Engineer: What is the target?

Analyst: It is CarD, a putative rRNA transcriptional regulator from Desulfovibrio, or possibly one domain of it. The site spans strands rich in hydrophobic side chains, nearby loops, and helices bearing charged residues.

Engineer: The target sequence is: MFTPNELVVYPVQGIGKIERIDNQIIGNLLCKCYIVRIKANNITLMVPVKNAVKIGMRPLVSQEKANTILNLLKISSNEIICTGQNWNRRFREYSERIKSADIDAVTNVLRELLLISRTKDLSFGERRLLDHAMELVTGEISEVLRLSAAVLREELLLAYSLDSLQKHSVAQLIGKQKNELCPVISG

The starting minibinder, 67 residues long, is: GLSDEEEFARVRLPFLVFEEAFKAQTGAPLPASSRKYLSELYEANGETLSAARFQELFDKALEEAQQ

A model of the two together, with the target as the first chain:
């Protein structure tokens, strides 16, 4: 049972706050409902008390769990991953994990997409999934640990893209040299 | 600030609520075609619909079930 002013996590939507508990008519039936305000976009959800657990609404994780997830994400940035070629299957699997009430499943989606981003540019679909998983994980972790979500996101992006960024930066510097051999001939 | 009626019109409802309310009121689950259409609509809308859209679709589903 959740109480007014309690923070919760709602699958797909992320962090919300229980504003009140109210009786409302839904589908011609009187239902006791949580009124939940989602922090990310200020939408308001009406969640019947009897359905809340089945829908996957849950409390935020503990500080200990949040630190474990954050450390896992930072340590895992040293891994190398081979991507499968079946994007449609991966898309469905990642989408189902994001819909789950399981932060570990969502964290795994985030970690896998960050690792994939090192070896190739992400497709539009992959980038949208990454952005969504990132918002959900950093939103909850930053709330629990009293960190800035934006700073945490940038730290994770830097940790996972450092090797790729270094490779691209060196290639860009070589390509920007004005003293390439070609100008000497045309001169 | 807003009245209870105006605030309710702005709230959003998840698909599970639609399924359970329909079953509670009709005694049967949503027909397979209606379930597919609604689940796809919910997926396209972040797994929620506005209360106004919910009520409109719910009334239509009840009418179709009762003929």
């Amino acid at each position: 049972m959740f109480t007014p002013n309690e923070l919760v996590v709602y699958p797909v939507q992320g962090i919300g706050k229980i504003e009140r508990i109210d009786n409302q008519i839904i589908g011609n039936l009187l239902c006791k409902c949580y009124i939940v305000r989602i922090k990310a976009n200020n939408i308001t959800l009406m969640v019947p008390v009897k359905n809340a657990v089945k829908i996957g609404m849950r409390p935020l994780v503990s500080q200990e769990k949040a630190n474990t997830i954050l450390n896992l994400l930072k340590i895992s940035s040293n891994e190398i991953i081979c991507t499968g070629q079946n994007w449609n299957r991966r898309f469905r699997e990642y989408s189902e994990r994001i819909k789950s009430a399981d932060i570990d499943a969502v964290t795994n989606v985030l970690r896998e997409l960050l690792l994939i981003s090192r070896t190739k540019d992400l497709s539009f679909g992959e980038r949208r999934l990454l952005d969504h998983a990132m918002e959900l994980v950093t939103g909850e972790i930053s709330e629990v640990l009293r960190l800035s979500a934006a700073v945490l996101r940038e730290e994770l992006l830097l940790a996972y893209s450092l090797d790729s960024l270094q490779k691209h930066s060196v290639a860009q510097l070589i390509g920007k040299q004005k003293n390439e051999l070609c100008p000497v001939i045309s001169g | 600030g807003l009245s209870d009626e105006e605030e309710f019109a702005r709230v959003r409802l998840p698909f599970l609520v639609f399924e359970e309310a329909f079953k509670a009121q009709t005694g049967a689950p949503l027909p397979a075609s209606s379930r597919k259409y609604l689940s796809e609509l919910y997926e396209a809308n972040g797994e929620t619909l506005s209360a106004a859209r919910f009520q409109e679709l719910f009334d239509k589903a009840l009418e179709e079930a009762q003929q």

How do they meet?

Analyst: The binder's loop at Arg12 forms backbone hydrogen bonds with target Thr44 and Met46. Its second helix lies against target Ile26, Pro48 and Ile55, and its Glu43 pairs with target Lys99. All structures and outcomes here are computed predictions, with no experimental test behind them. Each mutant is compared with the template, the best design so far.

Engineer: What happens with leucine in place of the binder's Ser3?

Analyst: Predicted affinity rises. Serine in this loop has no lasting contact, whereas leucine rests against target Gln24 and Ile35 and makes a backbone hydrogen bond to Gln24. The larger nonpolar side chain probably helps anchor the binder's N-terminus. This mutant becomes the template.

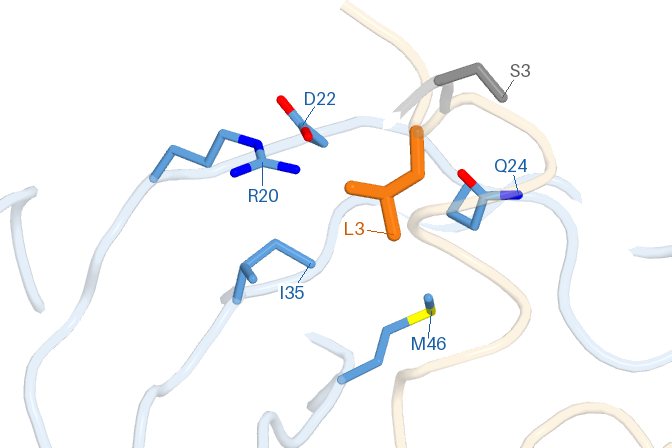
Leucine (orange) in place of Ser3 (gray, old binder overlaid on the new pose), near target Arg20, Asp22, Gln24, Ile35 and Met46 (blue). The close-ups each come from a single predicted structure, whose polar contacts are dashed; the discussion ignores those that don't recur across predictions.

Engineer: And tryptophan in place of Phe8, with aspartate in place of Glu20?

Analyst: The pair raises predicted affinity, and both are kept. In the first helix, tryptophan meets target Gln24 and Met46 as phenylalanine does, but with a broader ring. In the second, the shorter acid trades a salt bridge with target Lys54 for a hydrogen bond to Asn51. Either could be responsible.

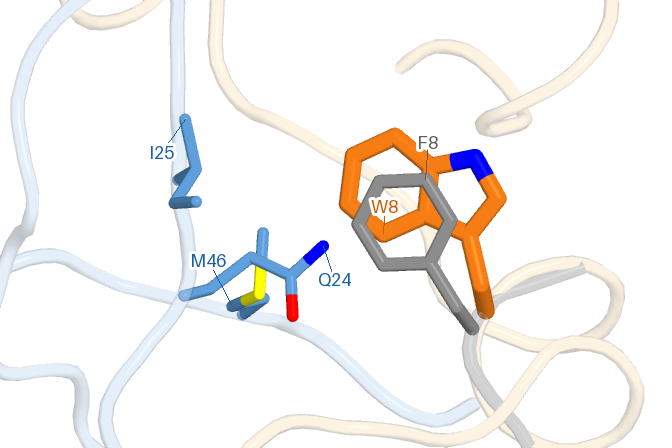
Tryptophan in place of Phe8, with target Gln24, Ile25 and Met46.

Engineer: What about proline in place of Ser50?

Analyst: Predicted affinity stays about level. Neither residue in this binder loop has a steady hold on the target, so the template is unchanged.

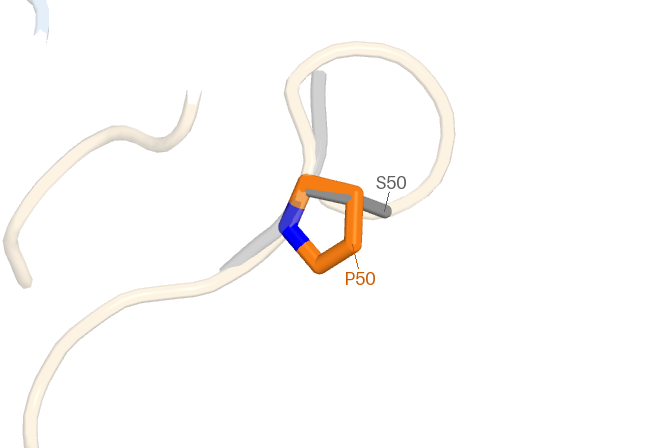
Proline in place of Ser50, with no target residue close enough to draw.

Engineer: Aspartate in place of Glu43?

Analyst: Predicted affinity falls sharply. The glutamate, in the binder's third helix, forms a salt bridge with target Lys99 while sitting near the like-charged Glu96. The mutant cannot be placed reliably on the target. Shorter reach might matter in this template, but there are no dependable contacts to confirm it. Glutamate stays.

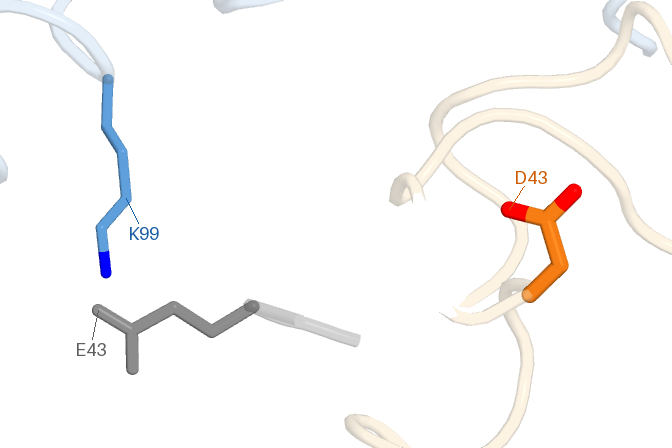
Aspartate in place of Glu43, overlaid on the template's pose, with target Lys99.

Engineer: Suppose we put alanine in place of Val11, glycine in place of Arg12 and valine in place of Leu13.

Analyst: Predicted affinity goes up, and the template takes all three. Alanine still touches target Thr44 and Met46. Glycine gives up arginine's contact with target Ile43 but keeps the backbone hydrogen bonds, and valine meets target Ile26 where leucine meets Met46. Binder Trp8 also gains a hydrogen bond to the backbone of target Ile25, though binder Glu7 loses its salt bridge with Arg20. Smaller side chains may let the loop settle better against the strand.

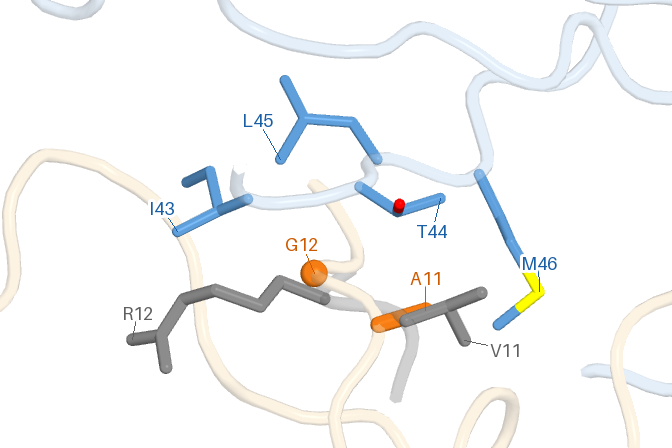
Glycine in place of Arg12 and alanine in place of Val11, with target Ile43, Thr44, Leu45 and Met46.

Engineer: Now glutamate in place of Ser33, together with aspartate in place of Glu43?

Analyst: There is little change in predicted affinity, and neither is adopted. Binder position 33 makes no regular contact either way. Asp43 forms a salt bridge with target Lys99, which glutamate only grazes in this template. So aspartate can reach, and its earlier cost seems to depend on the surrounding sequence.

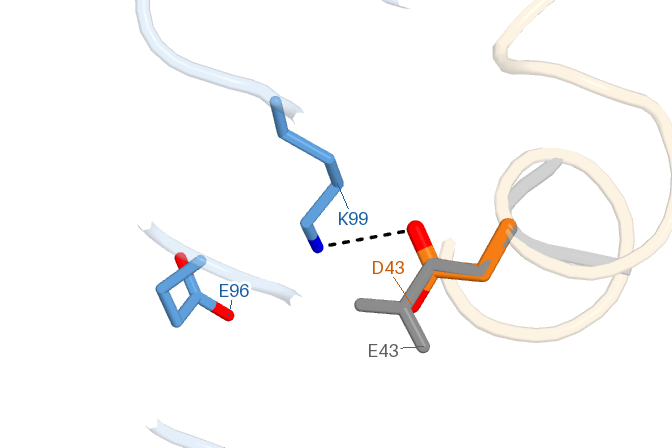
Aspartate in place of Glu43, with target Glu96 and Lys99.

Engineer: Arginine in place of Lys36?

Analyst: Predicted affinity is essentially unmoved. The replacement keeps the charge at a third-helix position that engages no target residue consistently. The template keeps lysine.

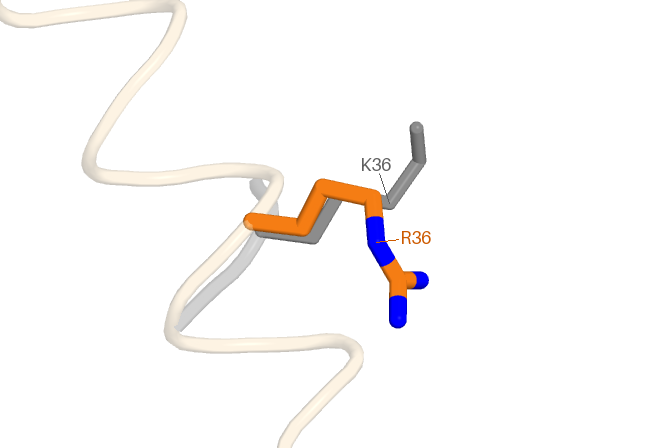
Arginine in place of Lys36, with no target residue within drawing range.

Engineer: How about glutamate in place of both Leu3 and Gly12?

Analyst: A large fall in predicted affinity follows. Binder position 3 loses its contact with target Met46 and brings a negative charge near Asp22. Glu12 keeps the backbone bonds but sets an acid against the target's hydrophobic Ile43 and Leu45. Both look unfavorable, though their shares cannot be separated, and both are dropped.

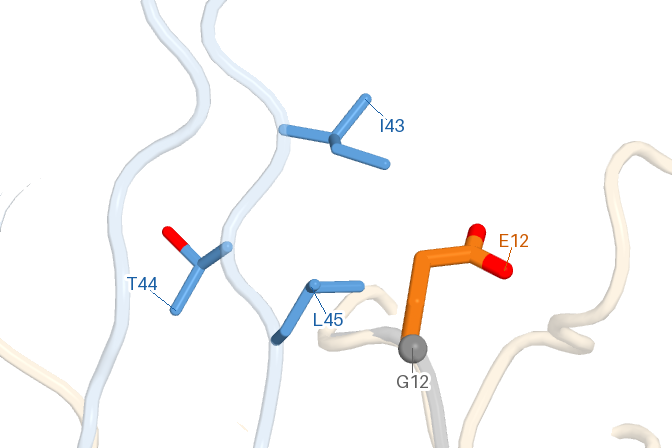
Glutamate in place of Gly12, with target Ile43, Thr44 and Leu45.

Engineer: Phenylalanine in place of both Gly12 and Ala21?

Analyst: Predicted affinity falls steeply. Phe12 reaches target Ile43, and Phe21, in the second helix, meets target Ile26, Leu29, Cys31 and Pro48, where alanine only skims the surface. However, binder Trp8 loses its hold on target Ile25 and Met46. The added bulk may shift the binder, so the template stands.

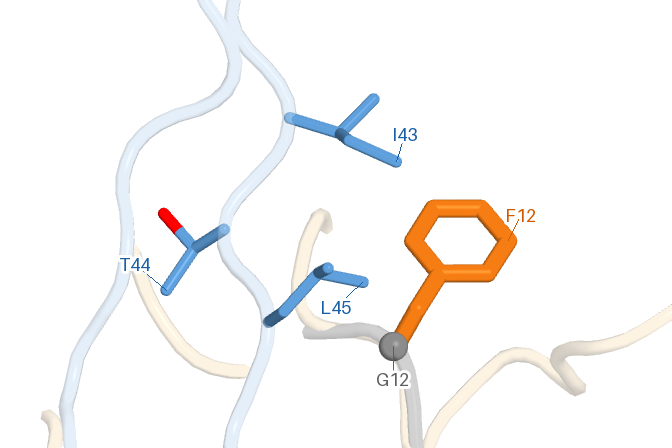
Phenylalanine in place of Gly12, with target Ile43, Thr44 and Leu45.

Engineer: What does valine in place of Ala11 do?

Analyst: It lowers predicted affinity. Valine adds contact with target Leu45, but binder Trp8 loses its hydrogen bond, Val13 leaves target Ile26, and Leu16 leaves target Asn51. The branched side chain seems to disturb its neighbors' fit. Alanine stays, and may account for part of the triple replacement's gain.

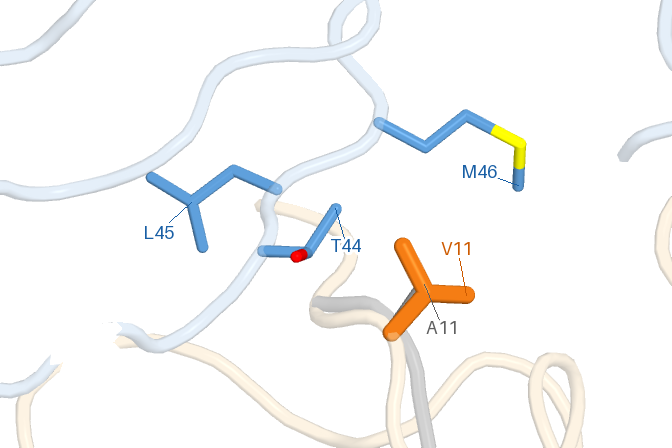
Valine in place of Ala11, with target Thr44, Leu45 and Met46.

Engineer: And tyrosine in place of Gly12?

Analyst: Predicted affinity falls a long way. The backbone bonds survive and the ring touches target Ile43, yet binder Ala11 loses target Thr44, Val13 loses Ile26, and Trp8 loses its bond to Ile25. This single replacement suggests that a large side chain here unsettles the loop, so glycine remains.

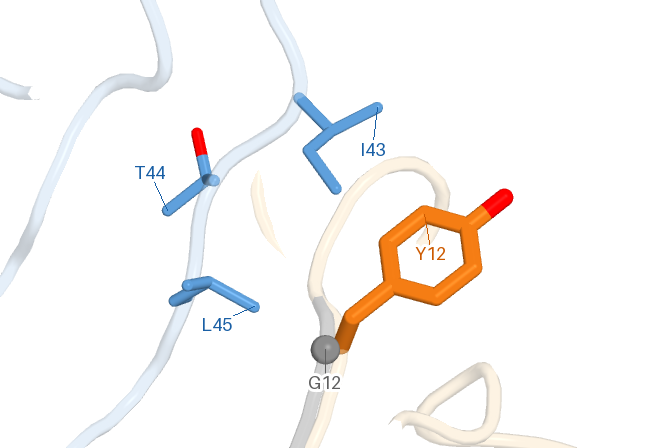
Tyrosine in place of Gly12, with target Ile43, Thr44 and Leu45.

Engineer: Phenylalanine in place of Leu2, plus isoleucine in place of Thr48?

Analyst: Together they bring a rise in predicted affinity and give a new template. Phe2 lies against target Asp22, which leucine scarcely reaches. Ile48 keeps threonine's contact with target Leu45 and adds Tyr10, a nonpolar match for that patch. Both loop replacements plausibly bury more surface, but neither is seen alone.

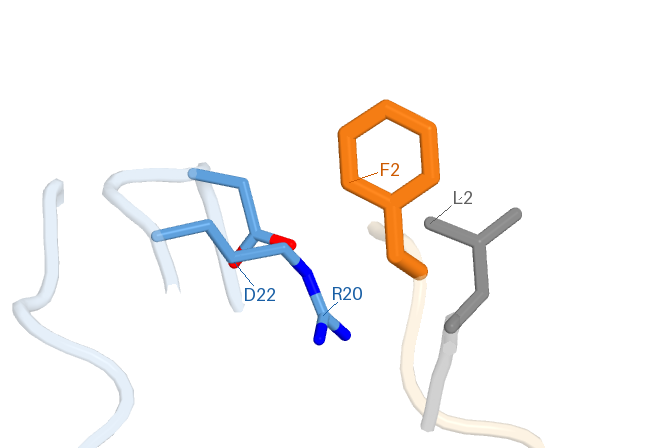
Phenylalanine in place of Leu2, with target Arg20 and Asp22.

Engineer: What about leucine in place of Phe54 and glutamate in place of Gln55?

Analyst: Predicted affinity falls heavily. In the binder's fourth helix, Phe54 covers target Ile26 and Gln55 hydrogen-bonds to Asn28. Neither new residue keeps a stable contact, and binder Phe58 also leaves target Gly27. Leucine may lack the reach, and glutamate cannot donate a hydrogen bond as glutamine can. Neither is kept.

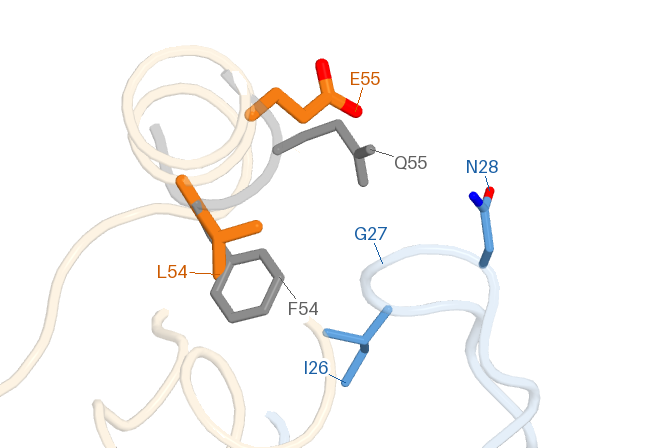
Leucine in place of Phe54 and glutamate in place of Gln55, with target Ile26, Gly27 and Asn28.

Engineer: Methionine in place of Asn45?

Analyst: The fall in predicted affinity is large, and the mutant's position on the target is uncertain. This third-helix asparagine only brushes target Gln13, so its contacts do not explain the loss. It stays in the template.

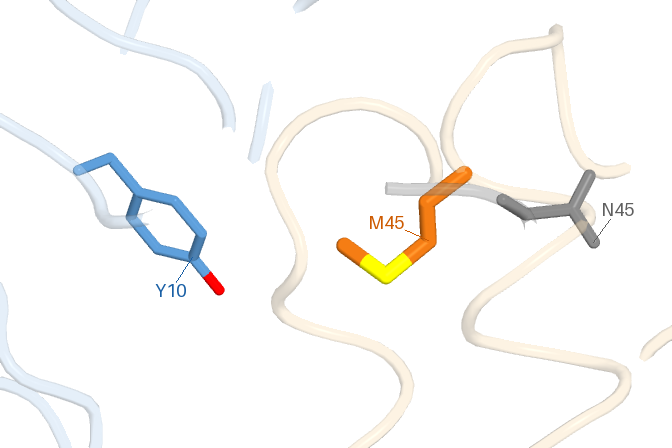
Methionine in place of Asn45, overlaid on the template's pose, with target Tyr10.

Engineer: Serine in place of Leu3, tyrosine in place of Glu43 and serine in place of Phe54?

Analyst: Predicted affinity falls far below the template's, which stands. No trustworthy binding arrangement emerges. The replacements remove side chains that cover target Gln24, Met46 and Ile26, along with the acid that now pairs with target Arg92 and Lys99. Any of these losses could contribute.

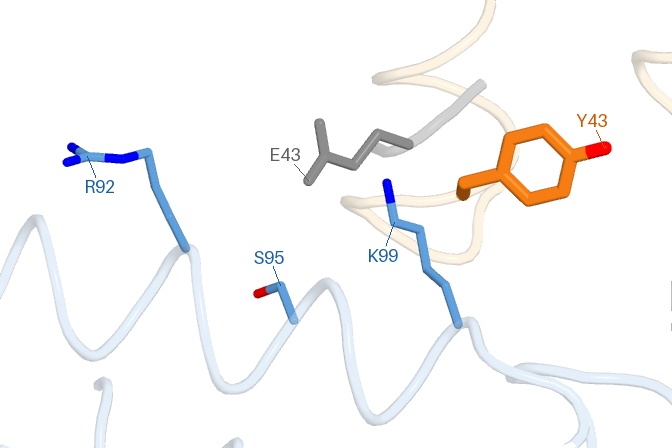
Tyrosine in place of Glu43, with target Arg92, Ser95 and Lys99.

Engineer: Valine in place of Pro14?

Analyst: Predicted affinity falls sharply, with no reliable placement of the binder. Proline sits against target Ile55, just before the binder's second helix. Valine is also nonpolar, so the ring's shape or its restraint on the backbone is probably what matters. Proline is retained.

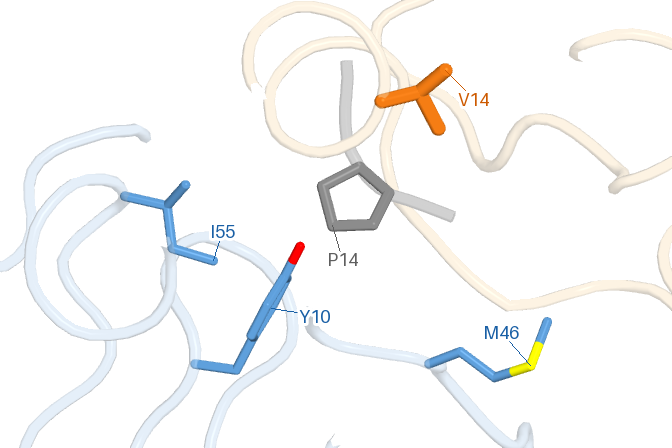
Valine in place of Pro14, with target Tyr10, Met46 and Ile55.

Engineer: Phenylalanine in place of Leu3, glutamate in place of Asp20 and valine in place of Glu43?

Analyst: These lower predicted affinity greatly and are set aside. Phe3 adds contacts with target Arg20, Ile35 and Thr44, and Glu20 keeps the hydrogen bond to target Asn51. Val43, however, cannot form the salt bridges with target Arg92 and Lys99, and binder Gln25 and Gln55 lose hydrogen bonds to the target's Gly27 and Asn28 loop. The missing charge is a plausible cause, but it is not isolated.

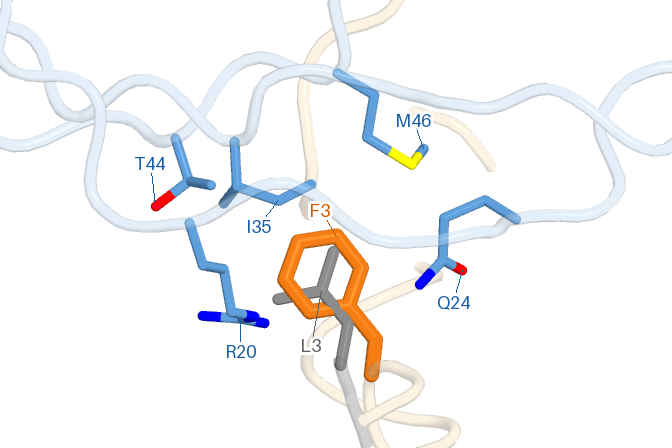
Phenylalanine in place of Leu3, with target Arg20, Gln24, Ile35, Thr44 and Met46.

Engineer: Valine in place of Ala11, with glutamine in place of Gly12?

Analyst: Predicted affinity falls substantially, leaving the template as it is. Both residues gain contact with target Leu45 and the backbone bonds persist, but binder Trp8 loses its bond to target Ile25 and Leu3 leaves Met46. This fits the idea that the loop sits best with small residues.

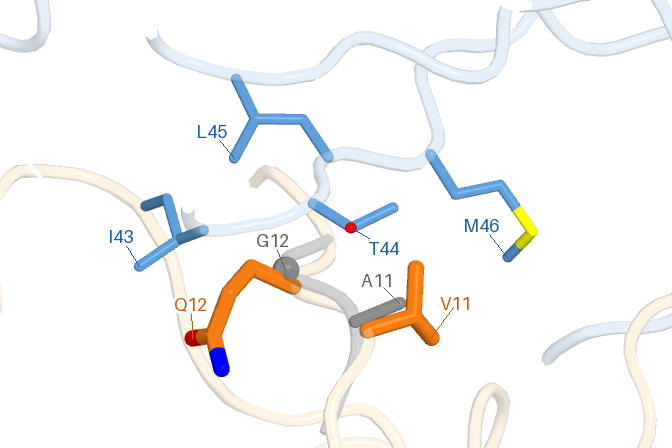
Glutamine in place of Gly12 and valine in place of Ala11, with target Ile43, Thr44, Leu45 and Met46.

Engineer: Which design comes out best overall?

Analyst: The template that gains Phe2 and Ile48, which also carries Leu3, Trp8, Ala11, Gly12, Val13 and Asp20. Its predicted affinity is far above the starting design's, and its interface is modelled with confidence.

Its sequence is: GFLDEEEWARAGVPFLVFEDAFKAQTGAPLPASSRKYLSELYEANGEILSAARFQELFDKALEEAQQ

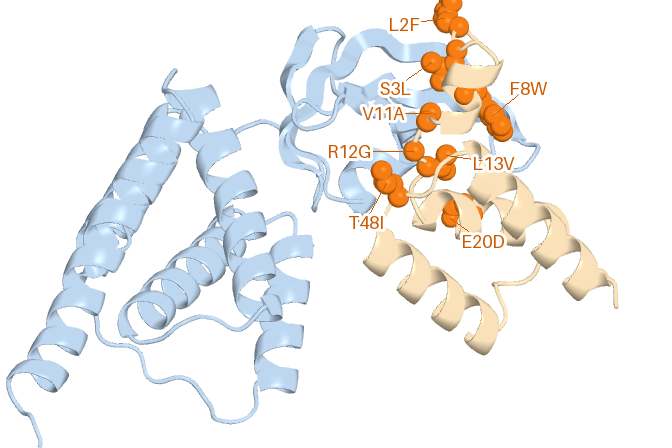
The final complex, with the target pale blue, the binder pale orange and side chains that differ from the start as orange spheres.

Engineer: So what does this target want from a binder?

Analyst: The predictions favor a compact loop bonded through its backbone to target Thr44 and Met46, with alanine at binder position 11, glycine at 12 and proline at 14. Around it they favor hydrophobic cover: Leu3 and Trp8 over target Met46, Val13, Val17 and Phe54 over target Ile26, and Ile48 against target Tyr10 and Leu45. The favored polar partners are an acid at binder position 43 for target Arg92 and Lys99, Asp20 for target Asn51, and Gln55 for target Asn28, though several of these preferences rest on combined replacements.

They disfavor bulk at binder positions 11 and 12, replacing Pro14 or Asn45, and combinations that shrink Phe54, remove the charge at 43 or put an acid near target Asp22. Extra contact from one side chain seems to be of little use when it costs the neighbors their fit.